Substitutions in a minibinder against a DUF4304 domain-containing protein

A tryptophan stands on one strand of the binding site, which otherwise combines a sheet of polar and hydrophobic side chains with an arginine-rich helix. The target is a DUF4304 domain-containing protein from Acidobacteriota, and the binder is a 94-residue helical minibinder.

Target sequence: MPLDPLEQRTDPQEALEEFWGVAFPILARQERERASAILEAWVAAWKGKQRVVNLTRSNHGAFLHFAQFMDGAWVQAFTFIASRKEGVSLRGPDPDRLRRAHKLRRHRVDSGPLDKLYEAWSAHPEARDAGHAVEFFIHETPDETWEACLTETLQCLGS

Starting binder: GLSLAERARRALEAGDEKALNRYIQEFVDLLRKYMKGEASEEEKRSIKEFVDFVKENPEALERLIFALEFVAEVPEDDGEHLGYFDALADLRKQ

Structure prediction before any mutation:
């Protein structure tokens, strides 16, 4: 049964547990404890009435989405990805996609917070180009970068 | 039976958020089918009716945009990403 991310809160812990079920076998054994700690820290930090964590799945793996209500709209900020082909990663933000949604909206959502976050994440040497977003893979991103990115995220998107 | 747009309209009017979100997800699936060239003429009419419904109802439009943001991250089986927002914008022009 698909979870409803729009007005019903998905239980973040249940979403994380399902994501972890897909991520665990993809990860190298020596990285599993660290990856678990990273995921738990990010889910624990993403709380409040205007924040949701939700899961989707495909043939390619699992996607753990982090979204926030801002300027009268729900905006997806970033996504953890468990890809059977590529590994376990964090991808986002995509301010260009937010701006493209303006063609459909009757009001503008300020992309400034996502633009600032994109710039901050992009400054890390571990950031990989993912089109209009950046991506960090678990296997090549040290703990200090994960800590910095979480701090930047909470600063740019509020707490 | 009732069309998808009429079911969604009734859900919106009743304040039935769960039902509205289910119908929006059904539309996303239908839009995906359309973008792959697999939609029947009946399905194309259902798509157009739903587009008209969201044009008239800003709450439904915002829920649809949010739903599309999640699917935009998920590649198709061949690894390609579908241009959901551009497709919806084009359908609104018709």

All structures are computed, and each outcome is inferred from a model's score for the interface, not measured. Every variant is made from the reference, the best design so far, and compared with it. Residues belong to the binder unless marked as the target's.

1. What follows from K to A at position 18, E to A at position 69 and L to Y at position 88? Prediction: The variant is inferior by the score, and the start remains the reference. In the start, E69 hydrogen-bonds to the backbone of target Q76 and forms a salt bridge with target R105, L88 rests on target L104, and K18 has no steady partner. The variant cannot be placed reliably on the target, so its contacts are unknown, and no single substitution can be blamed.

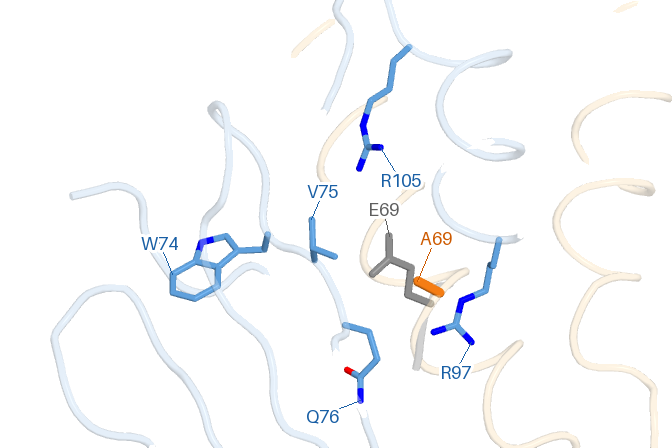
E to A at position 69 is shown near target Q76 and R105, with the old side chain gray, the new one orange and target residues blue. The close-ups each come from a single predicted structure, whose polar contacts are dashed; the discussion ignores those that don't recur across predictions.

2. Does E to Q at position 17, in helix 2, matter? Prediction: It is predicted to be harmless, though without benefit, and is not kept. The neutral amide meets target E7, whereas the glutamate had no steady contact, and a backbone hydrogen bond between K55 and target R106 disappears. These changes may be minor or may cancel.

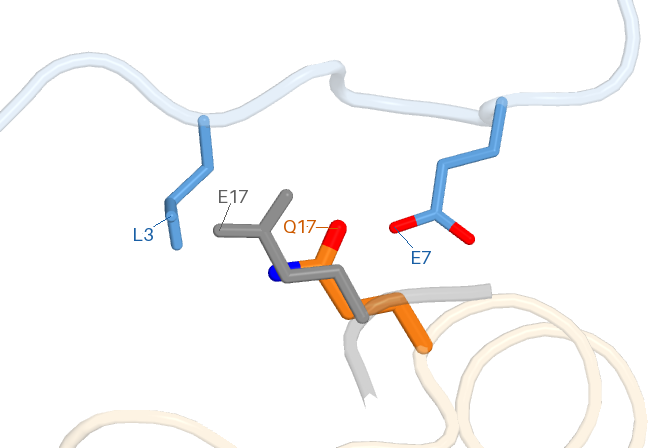
E to Q at position 17 is shown with target L3 and E7.

3. What comes of F to L at position 66, D to Y at position 77 and R to L at position 92? Prediction: Predicted binding is far stronger, and this variant becomes the reference. The smaller L66 retains target A67 and W74 but leaves target L6. Position 77 trades a hydrogen bond to target N59 for packing against target L3, while L92 stays against target L104 without the arginine's hydrogen bond to its backbone. The binder shifts, bringing Q25 to target L6 and E62 to target A73 and the backbone of target W74. Better overall seating may explain the gain, which belongs to the three substitutions jointly.

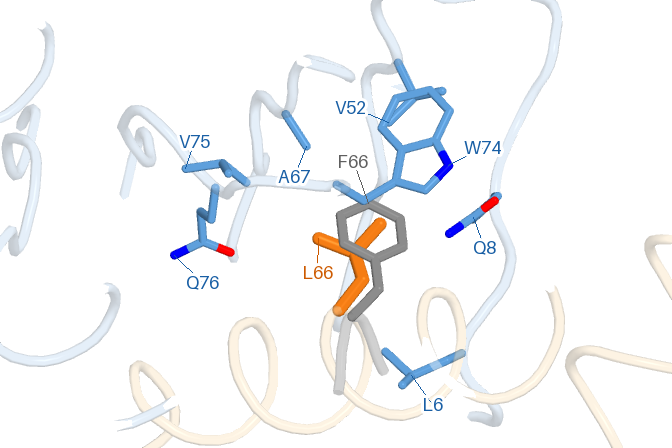
F to L at position 66 is shown with target L6, A67 and W74.

4. How does E to M at position 69, in helix 4, fare? Prediction: It is predicted to impair binding severely and is dropped. The glutamate lies against target Q76 and hydrogen-bonds to its backbone, whereas methionine only grazes target Q76, A101 and R105. The hydrogen bond from E73 to target Q76 also goes. This spot probably needs a good hydrogen-bond acceptor, which methionine lacks despite its similar length.

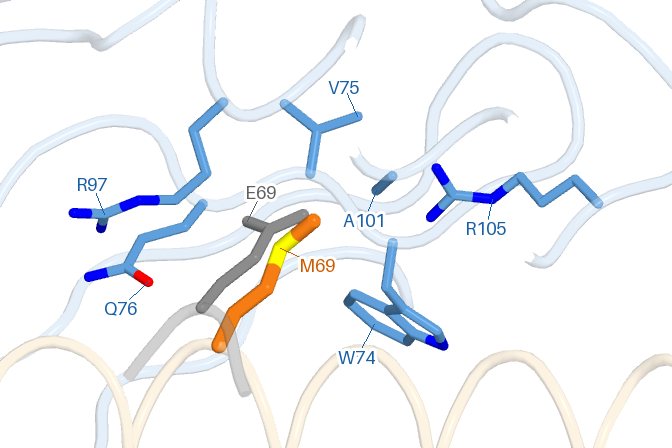
E to M at position 69 is shown with target Q76, A101 and R105.

5. What about Y to H at position 77, H to D at position 81 and L to M at position 92? Prediction: Predicted binding is weaker, so the reference stands. Y77 and the loop residue H81 touch target L3 and H132 respectively, but neither replacement finds a steady partner. M92 merely brushes target L104, where leucine sat snugly. Packing thins at all three positions, and any of them could contribute.

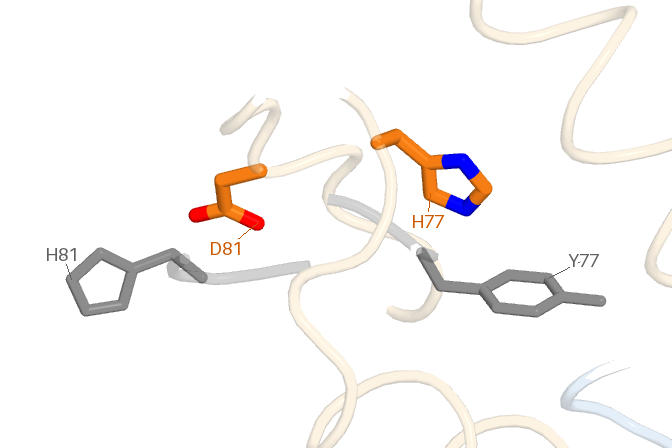
H to D at position 81 and Y to H at position 77 are shown with the old binder overlaid on the new pose and no target residue near enough to draw.

6. What does E to G at position 76 do? Prediction: It is predicted to diminish binding and is set aside. E76 hydrogen-bonds to target S58 and the backbone of target N59 and H60, a loop that glycine hardly reaches. Losing those bonds is a plausible cause, and glycine's flexibility may also loosen helix 4.

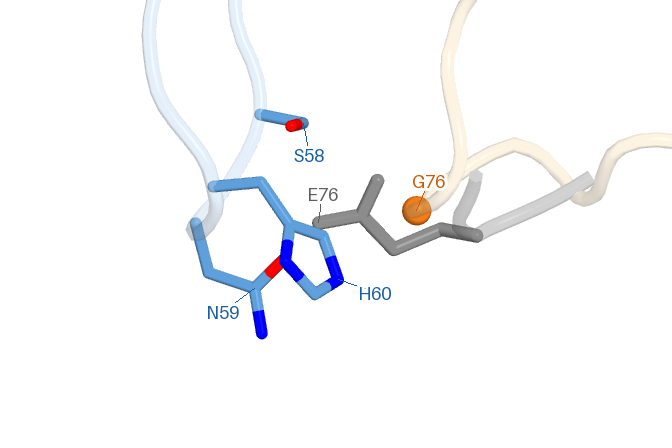
E to G at position 76 is shown with target S58, N59 and H60.

7. How do F to Y at position 70, E to R at position 73 and A to I at position 89 combine? Prediction: The variant is far inferior by the score and is not carried forward. Y70 keeps target H65 and Q76 but exchanges target L6 and N54 for target P5 and T56. I89 adds target L104 to the existing contact with target K103. R73 gains hydrogen bonds to target T79 and G92, yet puts a positive charge beside target R91 and R97, the glutamate's salt-bridge partners. Repulsion is a reasonable suspect, although this variant does not isolate it.

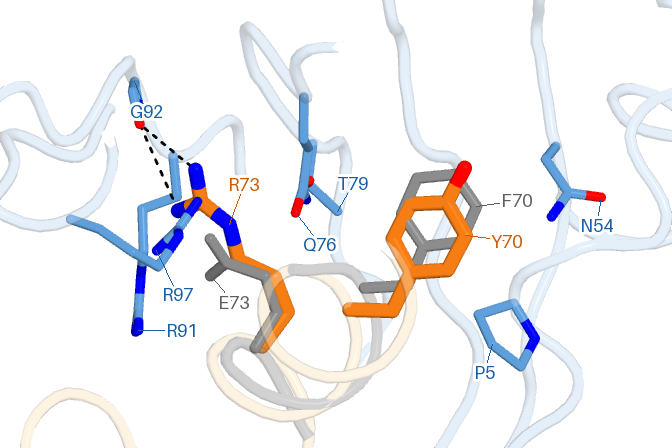
E to R at position 73 and F to Y at position 70 are shown with target Q76, T79, R91 and R97.

8. What results from N to S at position 21, F to N at position 70 and E to Q at position 76? Prediction: Predicted binding is much weaker, and the reference is unchanged. Position 21 is at the fringe with either residue. F70 spans target L6, N54, H65 and Q76, of which the small, polar asparagine retains only the histidine. The new glutamine touches target S58 but lacks the glutamate's hydrogen bonds to that loop. Lost packing and lost bonds may both count.

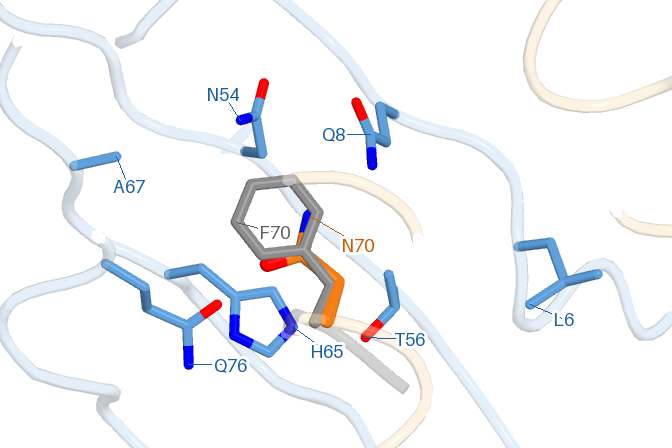
F to N at position 70 is shown with target L6, N54, H65 and Q76.

9. What is the effect of P to D at position 75? Prediction: It is predicted to improve binding, and the variant becomes the reference. Proline sits against target H60 and F63, while aspartate has no steady contact, so local contacts do not explain the gain. Removing a proline may let helix 4 settle differently. L66 now reaches target Q76, V71 meets target L6 and E73 hydrogen-bonds to target H65, although R63 loses its bond to target Q8 and F70 leaves target L6.

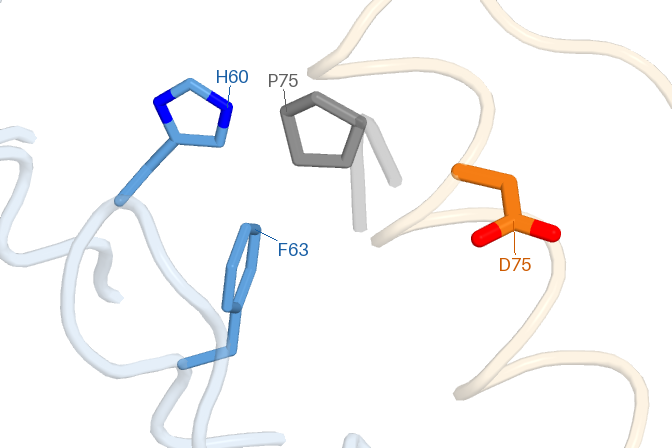
P to D at position 75 is shown with target H60 and F63.

10. How does R to L at position 63 compare? Prediction: The variant is about level by the score and is not adopted. Arginine leans on target W74, whereas leucine contacts target L6, which V71 gives up. One modest packing arrangement seems to replace another, with no evident need for the charge.

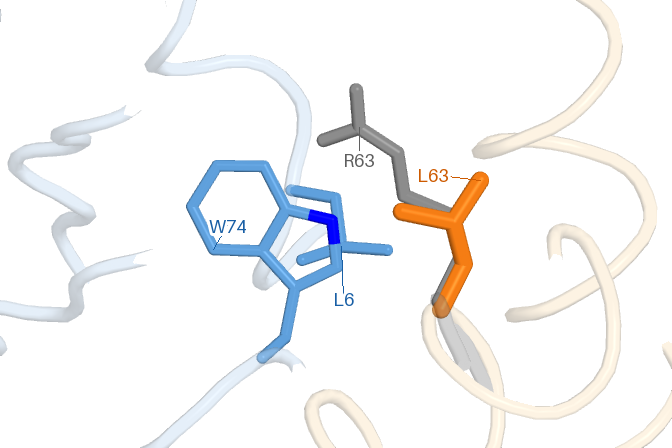
R to L at position 63 is shown with target L6 and W74.

11. What happens with E to Q at position 62, R to K at position 63 and I to M at position 65? Prediction: Together they are predicted to be harmful, and none is kept. Q62 still touches target A73 and bonds to the backbone of target G72, but loses the salt bridge to target R105 and the hydrogen bond to the backbone of target W74. K63 also leaves that tryptophan, while M65 preserves packing with target L104 and R105. E69 picks up a salt bridge to target R105, apparently too little to compensate.

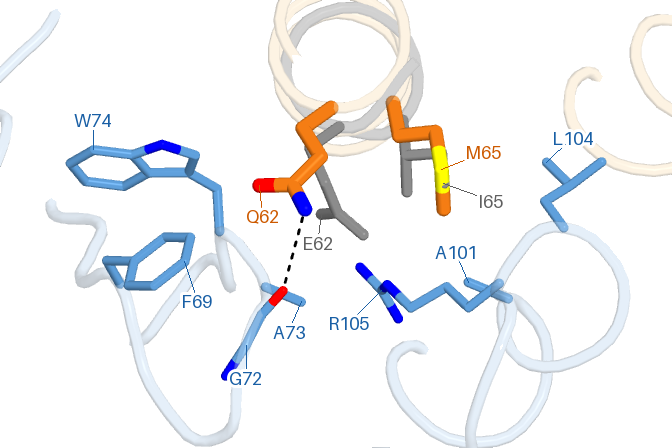
E to Q at position 62 and I to M at position 65 are shown with target G72, A73, W74, L104 and R105.

12. What does E to R at position 73 do alone? Prediction: It is predicted to diminish binding, so the glutamate stays. In this reference, E73 hydrogen-bonds to target H65, Q76 and T79. Arginine keeps the last of these bonds and adds others to the backbone of target R91 and G92, but lies close to the positive target R97. As in variant 7, new hydrogen bonds seem unable to pay for a like charge in this basic patch.

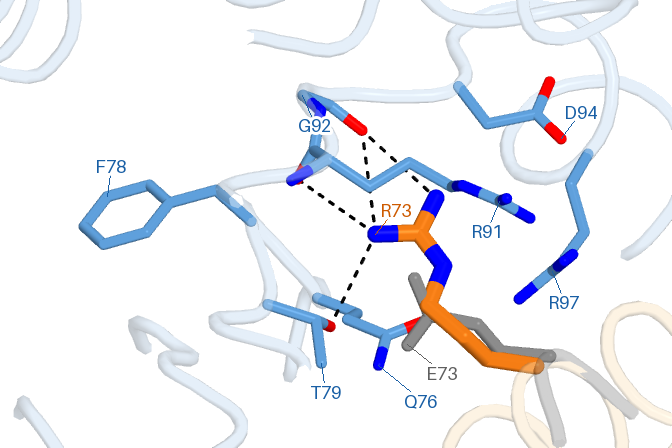
E to R at position 73 is shown with target Q76, T79, R91, G92 and R97.

13. Where does E to D at position 62 lead? Prediction: Predicted binding is essentially unchanged, and the reference holds. The shorter acid keeps the packing with target A73, the bond to the backbone of target W74 and the salt bridge with target R105, which E69 now joins. Read beside variant 11, this suggests that the carboxylate matters more than its reach.

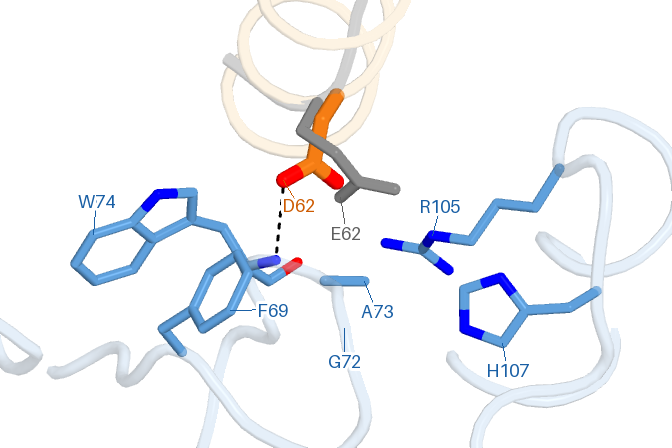
E to D at position 62 is shown with target A73, W74 and R105.

14. What is the outcome of Q to E at position 25, Y to A at position 77 and F to Y at position 85? Prediction: The combination is predicted to impair binding and is discarded. Position 25 moves from target Q8 to target L6 and brings a negative charge near target D4. In this reference, Y77 covers target F63, I81, S83, E86 and R91 and hydrogen-bonds to the serine, whereas alanine reaches only target F63. Y85 retains the contacts with target R97, A101 and L104. Both the lost ring and the repulsion are plausible causes.

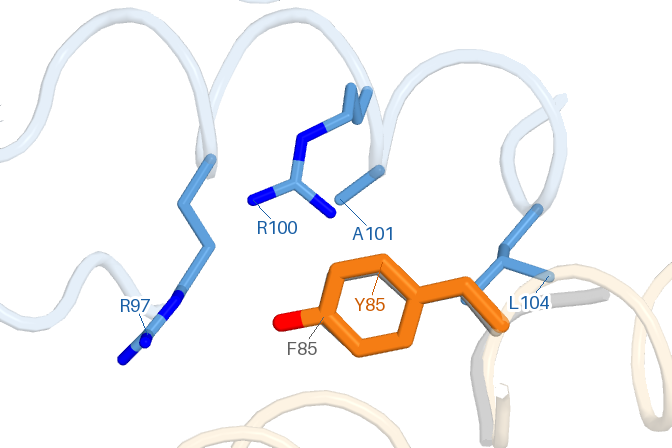
F to Y at position 85 is shown with target R97, A101 and L104.

15. And F to Y at position 85, in helix 5, by itself? Prediction: It is predicted to be harmless but no better, so phenylalanine remains. The ring stays on target L104 and exchanges target R97 and A101 for target R100. E69 loses its bond to the backbone of target Q76 without a clear penalty, so that bond alone may not explain variant 4. The tolerance for tyrosine also points to position 25, position 77 or both as the trouble in variant 14.

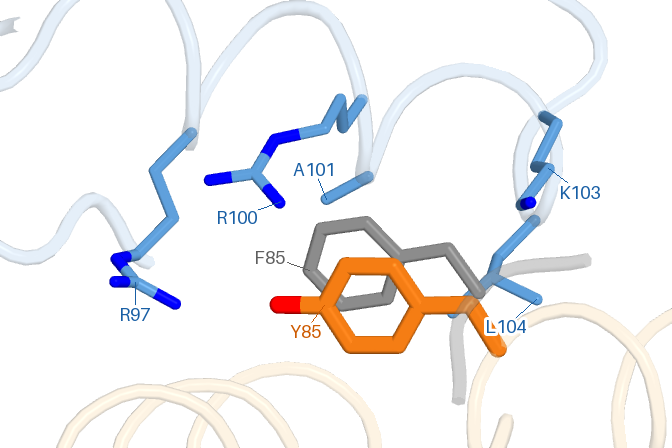
F to Y at position 85 is shown with target R97, R100, A101 and L104.

16. What follows from F to I at position 70? Prediction: The variant is comparable by the score and does not replace the reference. Isoleucine holds target N54 and H65 while releasing target A67 and Q76. An aromatic ring therefore looks dispensable, and hydrophobic bulk may suffice. The more polar tyrosine and asparagine appear only in much inferior combinations, so their individual effects remain uncertain.

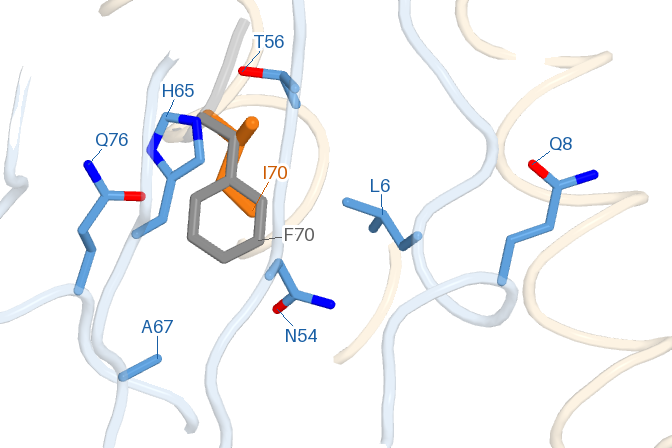
F to I at position 70 is shown with target N54, H65, A67 and Q76.

The best design overall is variant 9, far superior to the start by the score and with a confidently predicted interface. It carries F to L at position 66, P to D at position 75, D to Y at position 77 and R to L at position 92.

Final binder: GLSLAERARRALEAGDEKALNRYIQEFVDLLRKYMKGEASEEEKRSIKEFVDFVKENPEALERLILALEFVAEVDEYDGEHLGYFDALADLLKQ

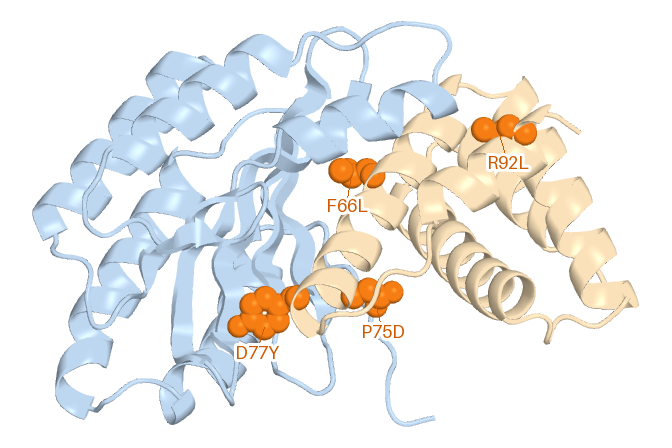
The whole final complex is shown with the target pale blue, the binder pale orange and the side chains that differ from the start as orange spheres.

The predictions favor a binder whose helix 4 presents both acidic and hydrophobic side chains to the target's sheet. The acids are E or D at position 62 for target W74 and R105, E69 for target Q76, E73 for target H65, Q76 and T79, and E76, which pairs with target R97 in the final model. Packing comes from L66 beside target W74, F or I at position 70 over target N54 and H65, and Y77 against target F63 and I81, though L66 and Y77 are assessed only in combinations. On the target's helix, its L104 is surrounded by the binder's I65, L88, L92 and an aromatic residue at position 85.

The predictions favor aspartate over proline at position 75 and disfavor methionine at 69, arginine at 73 and glycine at 76. Less directly, they argue against a neutral residue at 62, small side chains at 70 or 77, and an added negative charge at 25.